# Editing a minibinder against a Halogeometricum HTH protein

The target was an HTH DNA binding domain-containing protein from Halogeometricum, possibly one domain of it: MTSIATLRADAADFLLGSTFRAVPSLSVEVPPVVAHGPDSPFPFLVTTGADPECVAAAFADDDSVREATRLSPVDDGGLFRVSWSETVELVLGSLVRTDATVLSVRGVDAEWRFRVLAPDRNCLGVTFDFLADHGVEVELDGIRRLDADATARSFGLSEGQRDALLTGLEHGLYEVPRGTDTCELADEFGITHQALSERLRRAHGTLVENALASGSRVFN

The starting design was an 88-residue minibinder: SNYERRLIEELREILEEIKEEIEEYAEEFDTLEEFYDNLEDYEEELKEEYEEKYGVSILAVTKDGNRIIVLAETEYGVSGLIIFEINL

This is the structural model for those sequences.
Amino acid sequence: MTSIATLRADAADFLLGSTFRAVPSLSVEVPPVVAHGPDSPFPFLVTTGADPECVAAAFADDDSVREATRLSPVDDGGLFRVSWSETVELVLGSLVRTDATVLSVRGVDAEWRFRVLAPDRNCLGVTFDFLADHGVEVELDGIRRLDADATARSFGLSEGQRDALLTGLEHGLYEVPRGTDTCELADEFGITHQALSERLRRAHGTLVENALASGSRVFN
Amino acid sequence: SNYERRLIEELREILEEIKEEIEEYAEEFDTLEEFYDNLEDYEEELKEEYEEKYGVSILAVTKDGNRIIVLAETEYGVSGLIIFEINL
């Protein structure tokens, strides 16, 4: 069964360990998909939560980074093009070539979180063994099946919208008083806070429209 | 596998589509300044369109000089970006 696994690794064991120590407020996203970009693995970083000049200085002192160039501001952070050290590039390149597909890589609080689409559990085991052989200890934070929910589709919800609604419900987002907030939930769900907030807002609108307003549009 | 590769290629194709739409919109203006003055409202239209059409969240449409950077994330959490230049 195809699943999304959330994996965690200490930055000290993987990459940017000294950068996160120097800039503790830093958040980093490493988009796996780059259109019109180099073929090297993970060539761009999007940083937030810190002054991009401080981040650039920290990159220059980080042994996992061979070169880093600030390309542009991105909202209140920066976009960087990076060349990784030879060892890191080998590990990252191998991750890209596994049967598991890396969906996102995000670093916060000196901890990396990977979201990985896995066709089966054996694929994850091979990936864990490979990373451990290269000194990267990975913890499995959670697995969720990637199911098409027929009920959610009858309300016009995407799988991502359905997952956001159900996860919010489960964690108490819709309780009074709330048991969680969107920042905590975004961390648990493995996406950015902005992406979760926008997804929930659209999901609420779609659900209200189709569940309540669609009485005149009901097909039988 | 083939399923995973299609998810990545779909996002890459969607990013190209976003680039093309922004480029076409920019052609309605005589100067980069005019285009950028109108881009923020257009960005909101793009965000709604791509969420509805593909389930893709456009997280940022950032401008720096004549450079545009679009950061996006799919409903499965695949993130990606595209960088291109507008020449007016």
């Amino acid at each position: 069964m195809t699943s999304i696994a959330t994996l965690r690794a200490d930055a000290a064991d993987f990459l940017l360990g000294s950068t996160f120590r120097a800039v503790p407020s830093l958040s980093v996203e490493v988009p796996p998909v780059v259109a019109h970009g180099p073929d090297s693995p993970f060539p761009f970083l999007v940083t937030t939560g810190a002054d991009p000049e401080c981040v650039a200085a920290a990159f220059a002192d980080d042994d996992s980074v061979r070169e880093a160039t600030r390309l542009s501001p991105v909202d209140d952070g920066g976009l960087f093009r990076v060349s990784w050290s030879e060892t890191v590039e080998l590990v990252l390149g191998s991750l890209v070539r596994t049967d598991a597909t890396v969906l996102s890589v995000r670093g916060v609080d000196a901890e990396w979180r990977f979201r990985v689409l896995a066709p089966d559990r054996n694929c994850l085991g091979v990936t864990f063994d490979f990373l451990a052989d290269h000194g990267v200890e990975v913890e499995l934070d959670g697995i969720r099946r990637l199911d098409a929910d027929a009920t959610a589709r009858s309300f016009g919800l995407s799988e991502g919208q359905r997952d956001a609604l159900l996860t919010g419900l489960e964690h108490g987002l819709y309780e009074v008083p709330r048991g969680t907030d969107t920042c905590e939930l975004a961390d648990e769900f493995g996406i950015t806070h902005q992406a979760l907030s926008e997804r929930l807002r659209r999901a609420h609108g779609t659900l209200v429209e189709n569940a309540l307003a669609s009485g005149s549009r009901v097909f039988n | 596998s083939n399923y995973e590769r299609r998810l990545i290629e779909e996002l890459r194709e969607i990013l190209e589509e976003i680039k093309e739409e922004i480029e076409e919109y920019a052609e309605e203006f005589d100067t980069l300044e005019e285009f950028y003055d109108n881009l923020e409202d257009y960005e909101e239209e793009l965000k709604e369109e791509y969420e509805e059409k593909y389930g893709v969240s456009i997280l940022a449409v950032t401008k720096d000089g004549n450079r545009i950077i679009v950061l996006a994330e799919t409903e499965y959490g695949v993130s990606g970006l595209i960088i291109f230049e507008i020449n007016l």

The site lay along the target's β-strands. The binder's third strand paired backbone to backbone with target Val33 and Ala35, while its first helix ran from target Leu117 past Val33 to His36. The binder's other strands reached target Ser72, Val74 and Leu79.

Every structure and binding effect described here was predicted by computation, not measured. Each step edited the running best, initially the starting design, and was compared with it.

## Step 1: Y3R

Y3R left predicted affinity about the same. Binder Tyr3, in the first helix, had no steady target contact. Arginine lay against target Leu146, and binder Glu4 gained a hydrogen bond to target Thr101, but the edit was not kept.

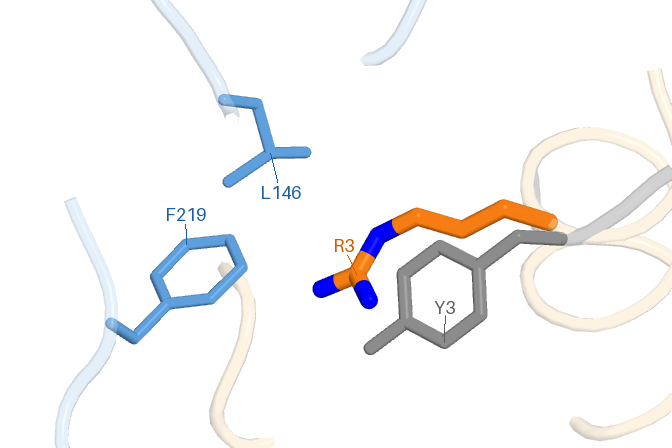
Y3R with target Leu146 and Phe219; close-ups show the old side chain in gray, the new one in orange and target residues in blue. Each close-up shows one of several predicted models, with close polar atoms joined by dashes; the discussion ignores those that don't recur across predictions.

## Step 2: L71V

With L71V, predicted binding was much weaker, and the edit was dropped. Binder Leu71, in the second strand, had only grazed target Glu29 and Pro31, yet the variant could not be placed reliably. Such light contacts do not explain the loss. A shorter, β-branched side chain may have supported the binding sheet less well.

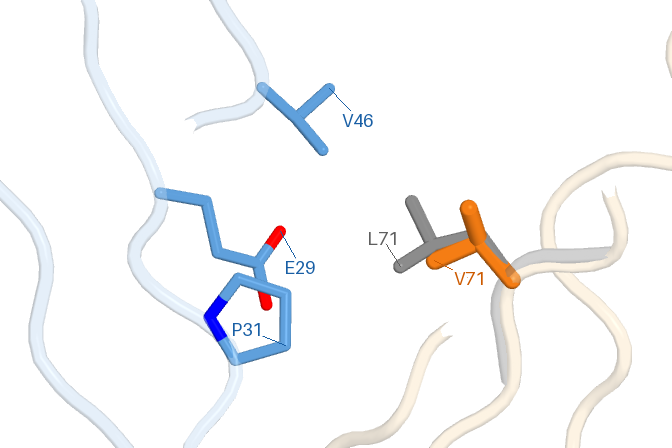
L71V with target Glu29, Pro31 and Val46.

## Step 3: G77K

G77K made no real difference to predicted affinity and was set aside. Binder Gly77, in the third strand, had brushed target Leu103, Ser104 and Arg115, whereas lysine found no lasting partner. The pose shifted, separating binder Leu15 from target Ala35.

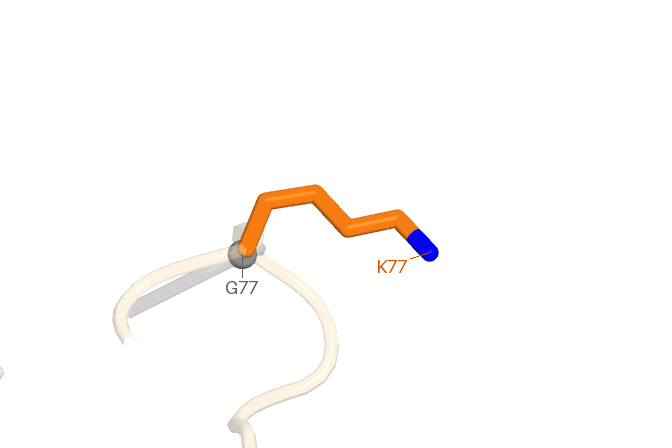
The G77K edit in close-up.

## Step 4: K47F

Predicted binding was essentially unchanged by K47F, which was not kept. Neither lysine nor phenylalanine at this second-helix position engaged the target steadily, although binder Tyr3 gained contact with target Leu146.

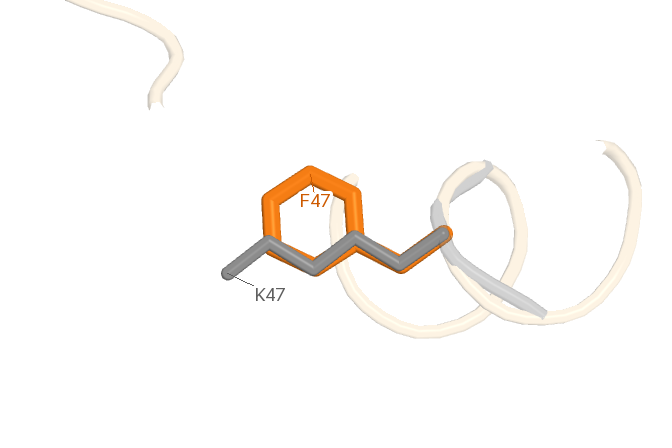
The K47F edit in close-up.

## Step 5: E4A and E73D

E4A with E73D left predicted affinity level, and neither was retained. In the first helix, binder Glu4 had rested on target Leu117, while alanine met target Thr101 in a shifted pose. In the second strand, binder Glu73 had no steady partner. Aspartate formed a salt bridge with target Arg106 but also approached the like-charged target Glu29, so attraction and repulsion may have cancelled.

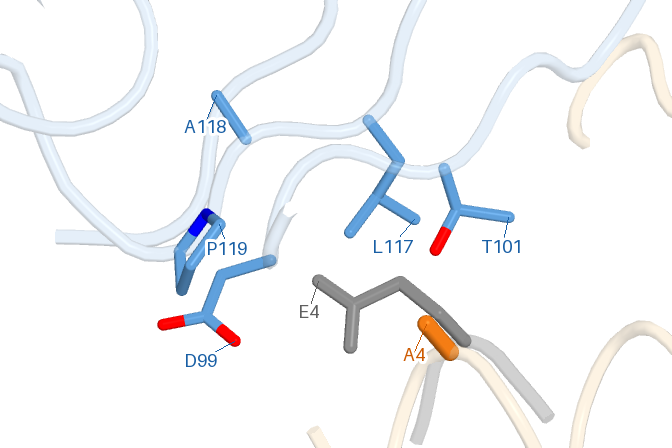
E4A with target Thr101, Leu117 and nearby residues.

## Step 6: R12L and L81P

R12L with L81P caused a large decrease in predicted affinity, and both were discarded. No reliable pose remained. Binder Arg12, in the first helix, had only skimmed target Val33 through Ala35. Binder Leu81, in the third strand, had packed against target Pro31 and Phe44 and made backbone hydrogen bonds with target Val33 and Ala35. Proline lacks the amide hydrogen used in strand pairing, making it the likelier cause, though it was not tested alone.

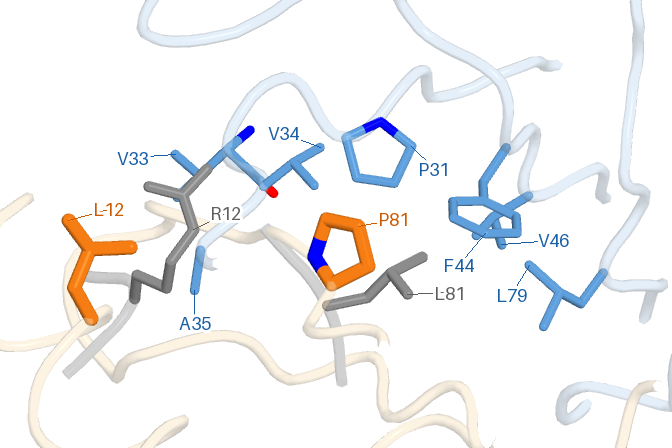
R12L and L81P with target Pro31, Val33, Ala35, Phe44 and nearby residues.

## Step 7: E73D

E73D alone had no clear effect on predicted binding and was not kept. Neither acid at binder position 73 held a steady contact, and the shifted pose lacked the salt bridge from step 5.

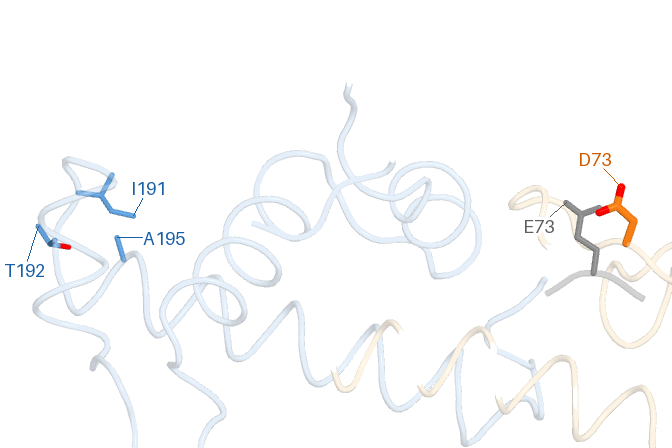
E73D with target Ile191, Thr192 and Ala195.

## Step 8: I58A and A60G

After I58A and A60G, predicted affinity stayed about the same, as did the running best. In the first strand, binder Ile58 had no steady target contact and Ala60 merely grazed target Asp75. The pose moved, and neither smaller residue engaged the target, suggesting little interface had been at stake.

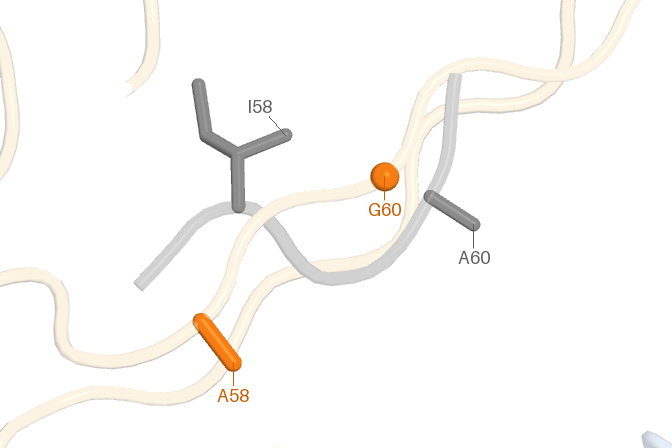
The I58A and A60G edits in close-up.

## Step 9: G80W and L81R

G80W with L81R made predicted binding far weaker, and both were dropped. The complex could not be modelled with confidence. Binder Gly80 had sat in the pairing strand, lightly touching target Pro31 and Val33, where tryptophan may have lacked room. Arginine at binder position 81 would have brought charge to the nonpolar target Pro31 and Phe44. Either edit could have been responsible.

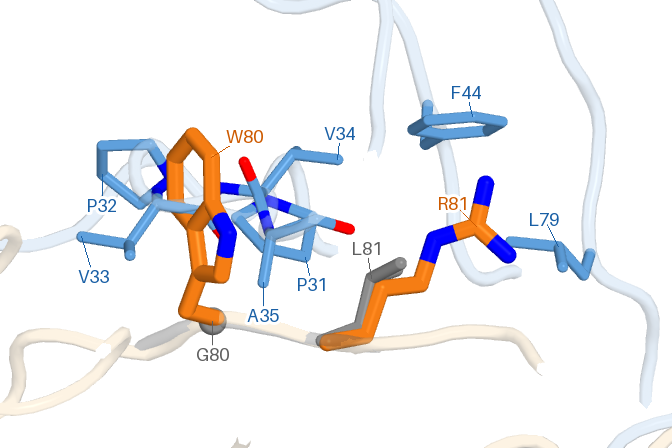
G80W and L81R with target Pro31, Val33, Phe44 and nearby residues.

## Step 10: L11M and E48L

Predicted affinity held steady with L11M and E48L, and neither was carried forward. Methionine kept binder Leu11's nonpolar contact from the first helix to target Val33, while position 48, in the second helix, remained unengaged. As the pose shifted, binder Glu4 and Asp64 gained salt bridges to target Arg115 and Arg81, respectively, perhaps offset by lost packing on target Leu117, Ala35 and Leu79.

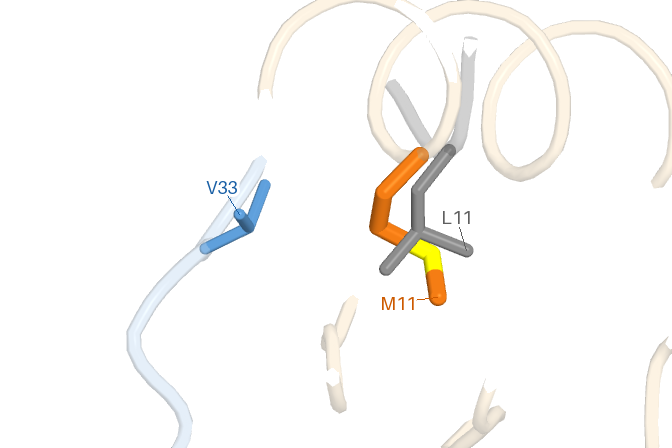
L11M with target Val33.

## Step 11: T74N

T74N produced a large increase in predicted affinity and became the running best. Neither threonine nor asparagine at this second-strand position contacted the target steadily, so the effect was probably indirect. In the new pose, binder Tyr3 packed against target Thr2 and Leu146, and binder Leu7 against target Leu103. A better-seated first helix may explain the gain, though the contacts do not show how asparagine brought it about.

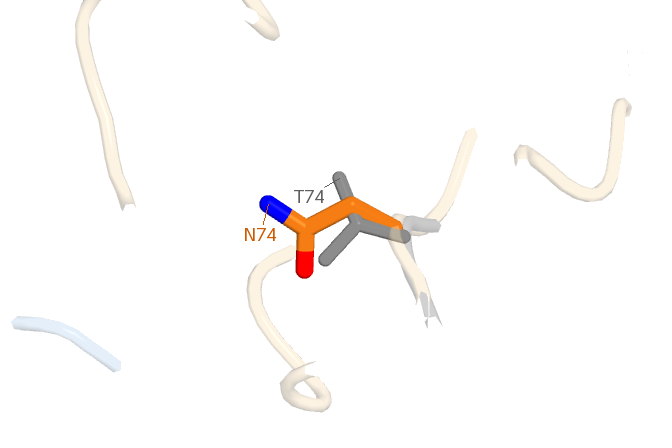
The T74N edit in close-up.

## Step 12: Y3R and K19R

Predicted binding was much weaker with Y3R and K19R, so neither was kept. In the running best, binder Tyr3 lay against target Thr2, Leu117, Leu146 and Phe219 and hydrogen-bonded to the Leu146 backbone. Arginine held none of these contacts, and binder Leu7 left target Leu103 as the pose moved. Further along the helix, lysine and arginine at position 19 both just brushed target His36, which pointed toward Y3R as the cause.

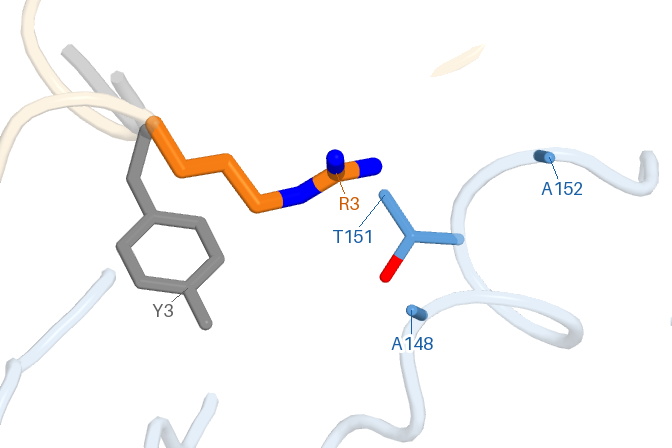
Y3R with target Ala148, Thr151 and Ala152.

## Step 13: E4Y and Y76D

E4Y with Y76D decreased predicted affinity, and the pair was dropped. Binder Glu4 had grazed target Thr101 and Leu117, whereas tyrosine packed against target Ile4, Leu103, Leu117 and Leu146. However, binder Tyr3 and Leu7 lost packing in the shifted pose, so the new ring may have displaced its neighbors. In a binder loop, Asp76 kept Tyr76's backbone hydrogen bond to target Arg115 but lost its contact with target Phe219. Neither edit was isolated.

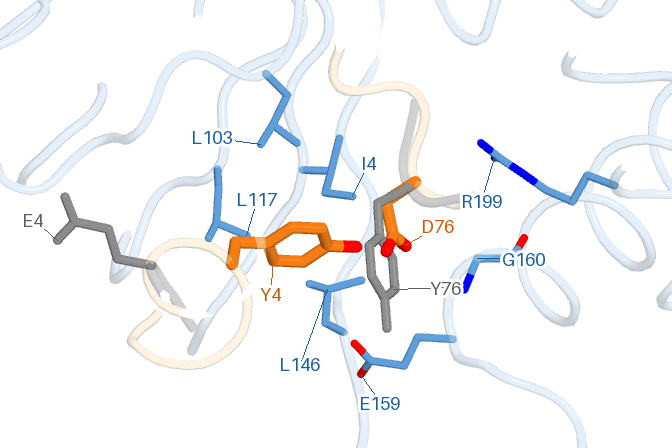
E4Y and Y76D with target Ile4, Leu103, Leu117, Leu146 and nearby residues.

## Step 14: L71I and E73T

L71I and E73T together gave weaker predicted binding and were not retained. Binder Leu71 had rested on target Val46, and isoleucine also reached target Pro31 and Leu79. Threonine removed binder Glu73's like-charge pairing with target Glu29. Both changes looked favorable locally, but the pose shifted, and binder Tyr3 and Leu7 lost target Thr2 and Leu103, respectively. Taken with step 2, this hinted that β-branching suited position 71 poorly, though E73T may have contributed.

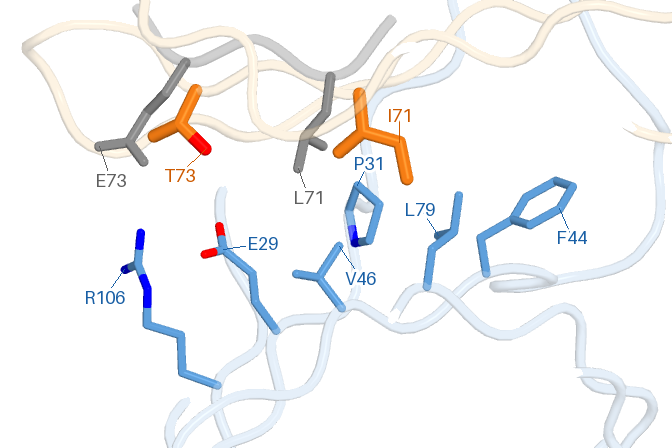
L71I and E73T with target Glu29, Pro31, Val46, Leu79 and nearby residues.

## Step 15: Y3R

Y3R alone sharply decreased predicted affinity and was discarded. Binder Tyr3's packing and hydrogen bond disappeared again, and the helix also lost contacts with target Leu103, Val34 and Ala35. This edit was therefore sufficient for a loss like that in step 12. It had probably been harmless in step 1 because the tyrosine had no steady contacts to lose in that pose.

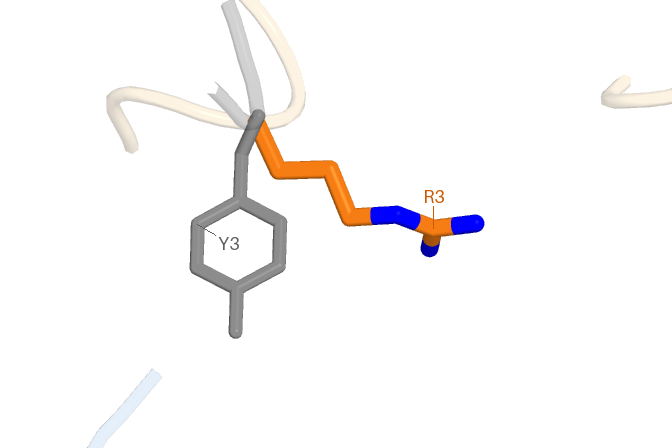
The Y3R edit in close-up.

## Step 16: R67K and Y76E

With R67K and Y76E, predicted binding was comparable, and the running best stood. Binder Arg67, in the second strand, had been near the like-charged target Arg81, while lysine had no steady contact. Binder Glu76 kept the backbone hydrogen bond to target Arg115 but gave up the ring contact with target Phe219. Either both changes were minor or they offset each other.

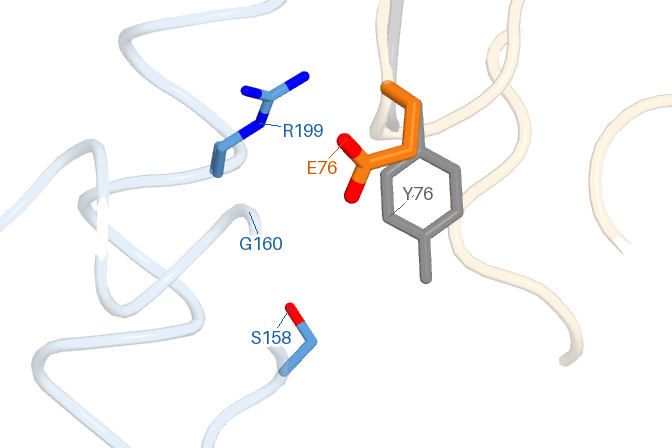
Y76E with target Ser158, Gly160 and Arg199.

## Step 17: L7R and E16G

Predicted affinity decreased with L7R and E16G, and both were dropped. Each removed a first-helix contact. Binder Leu7 had packed against target Leu103 and Phe219, a nonpolar surface that arginine did not engage. Glycine lost binder Glu16's hydrogen bond and packing with target His36, and may also have loosened the helix. Binder Tyr3 and Ile8 lost packing as the pose moved, and the two edits could not be told apart.

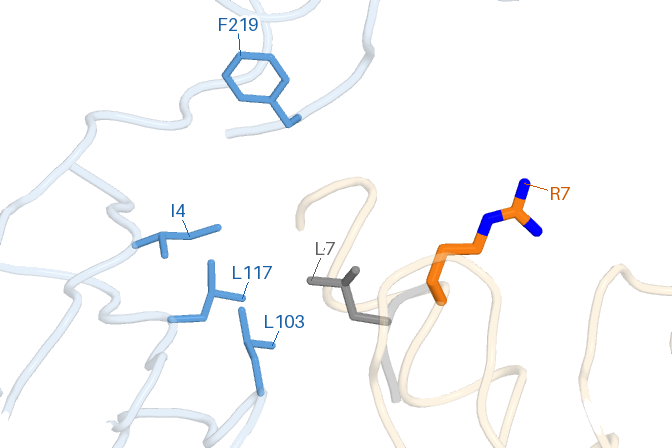
L7R with target Ile4, Leu103, Leu117 and Phe219.

## Step 18: I8Q and S79K

I8Q with S79K made predicted binding much stronger, and both were kept. Binder Ile8, in the first helix, had packed against target Val33, Thr101 and Leu103. Glutamine retained the Val33 contact and hydrogen-bonded to the target Val102 backbone. In the third strand, binder Ser79 had hydrogen-bonded to target Glu29. Lysine formed a salt bridge there, laid its aliphatic stem against target Pro31 and Val46, and preserved the backbone pairing with target Val33.

In the shifted pose, binder Glu4 gained a salt bridge to target Arg115 and binder Arg5 a hydrogen bond to target Thr101. Binder Tyr3 and Leu7 gave up the packing gained in step 11, so the new contacts apparently more than compensated. Neither edit could be credited alone.

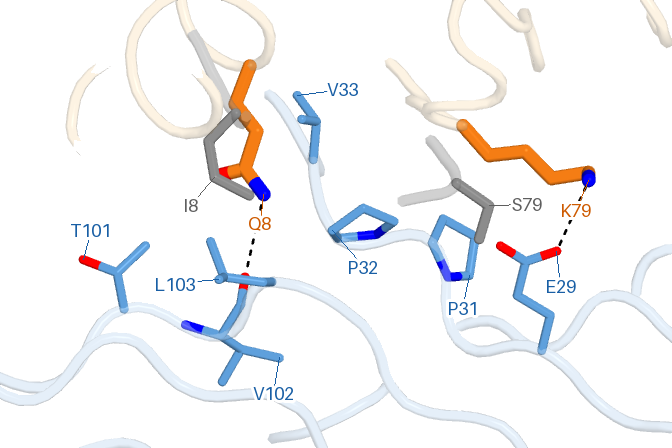
I8Q and S79K with target Glu29, Pro31, Val33, Val102 and nearby residues.

## The final design

The best design overall carried T74N, I8Q and S79K. Its interface was modelled with confidence, and its predicted binding was far stronger than that of the starting design.

Final sequence: SNYERRLQEELREILEEIKEEIEEYAEEFDTLEEFYDNLEDYEEELKEEYEEKYGVSILAVTKDGNRIIVLAENEYGVKGLIIFEINL

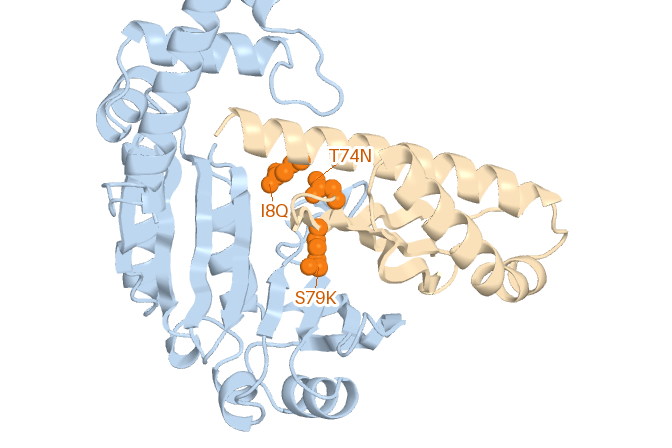
The final complex, with the target in pale blue, the binder in pale orange and side chains that differ from the start as orange spheres.

## What this target wants from a binder

The predictions favored an intact edge strand, with binder positions 79, 81 and 83 pairing with the backbone of target Val33 and Ala35. Nonpolar binder Ile69, Leu71 and Leu81 covered target Phe44, Val46, Val74 and Leu79. Lysine at binder position 79, introduced together with Gln8, offered both a charge for target Glu29 and a stem for packing.

Along the helix, the favored design used polar side chains with specific target partners: Glu4 for Arg115, Arg5 for Thr101, Gln8 and Arg12 for the backbones of Val102 and Val34, and Glu16 for His36. Binder Asp64 added a salt bridge to target Arg81, and Asn74 seemed to help indirectly.

The predictions argued against valine at binder position 71 and, less clearly, isoleucine. Proline or arginine at 81 and tryptophan at 80 were suspect, although each was tested only in a pair. Replacing binder Tyr3 with arginine was costly in the pose where its ring was engaged, and extra contacts at an edited residue were no guarantee of higher predicted affinity when its neighbors lost theirs.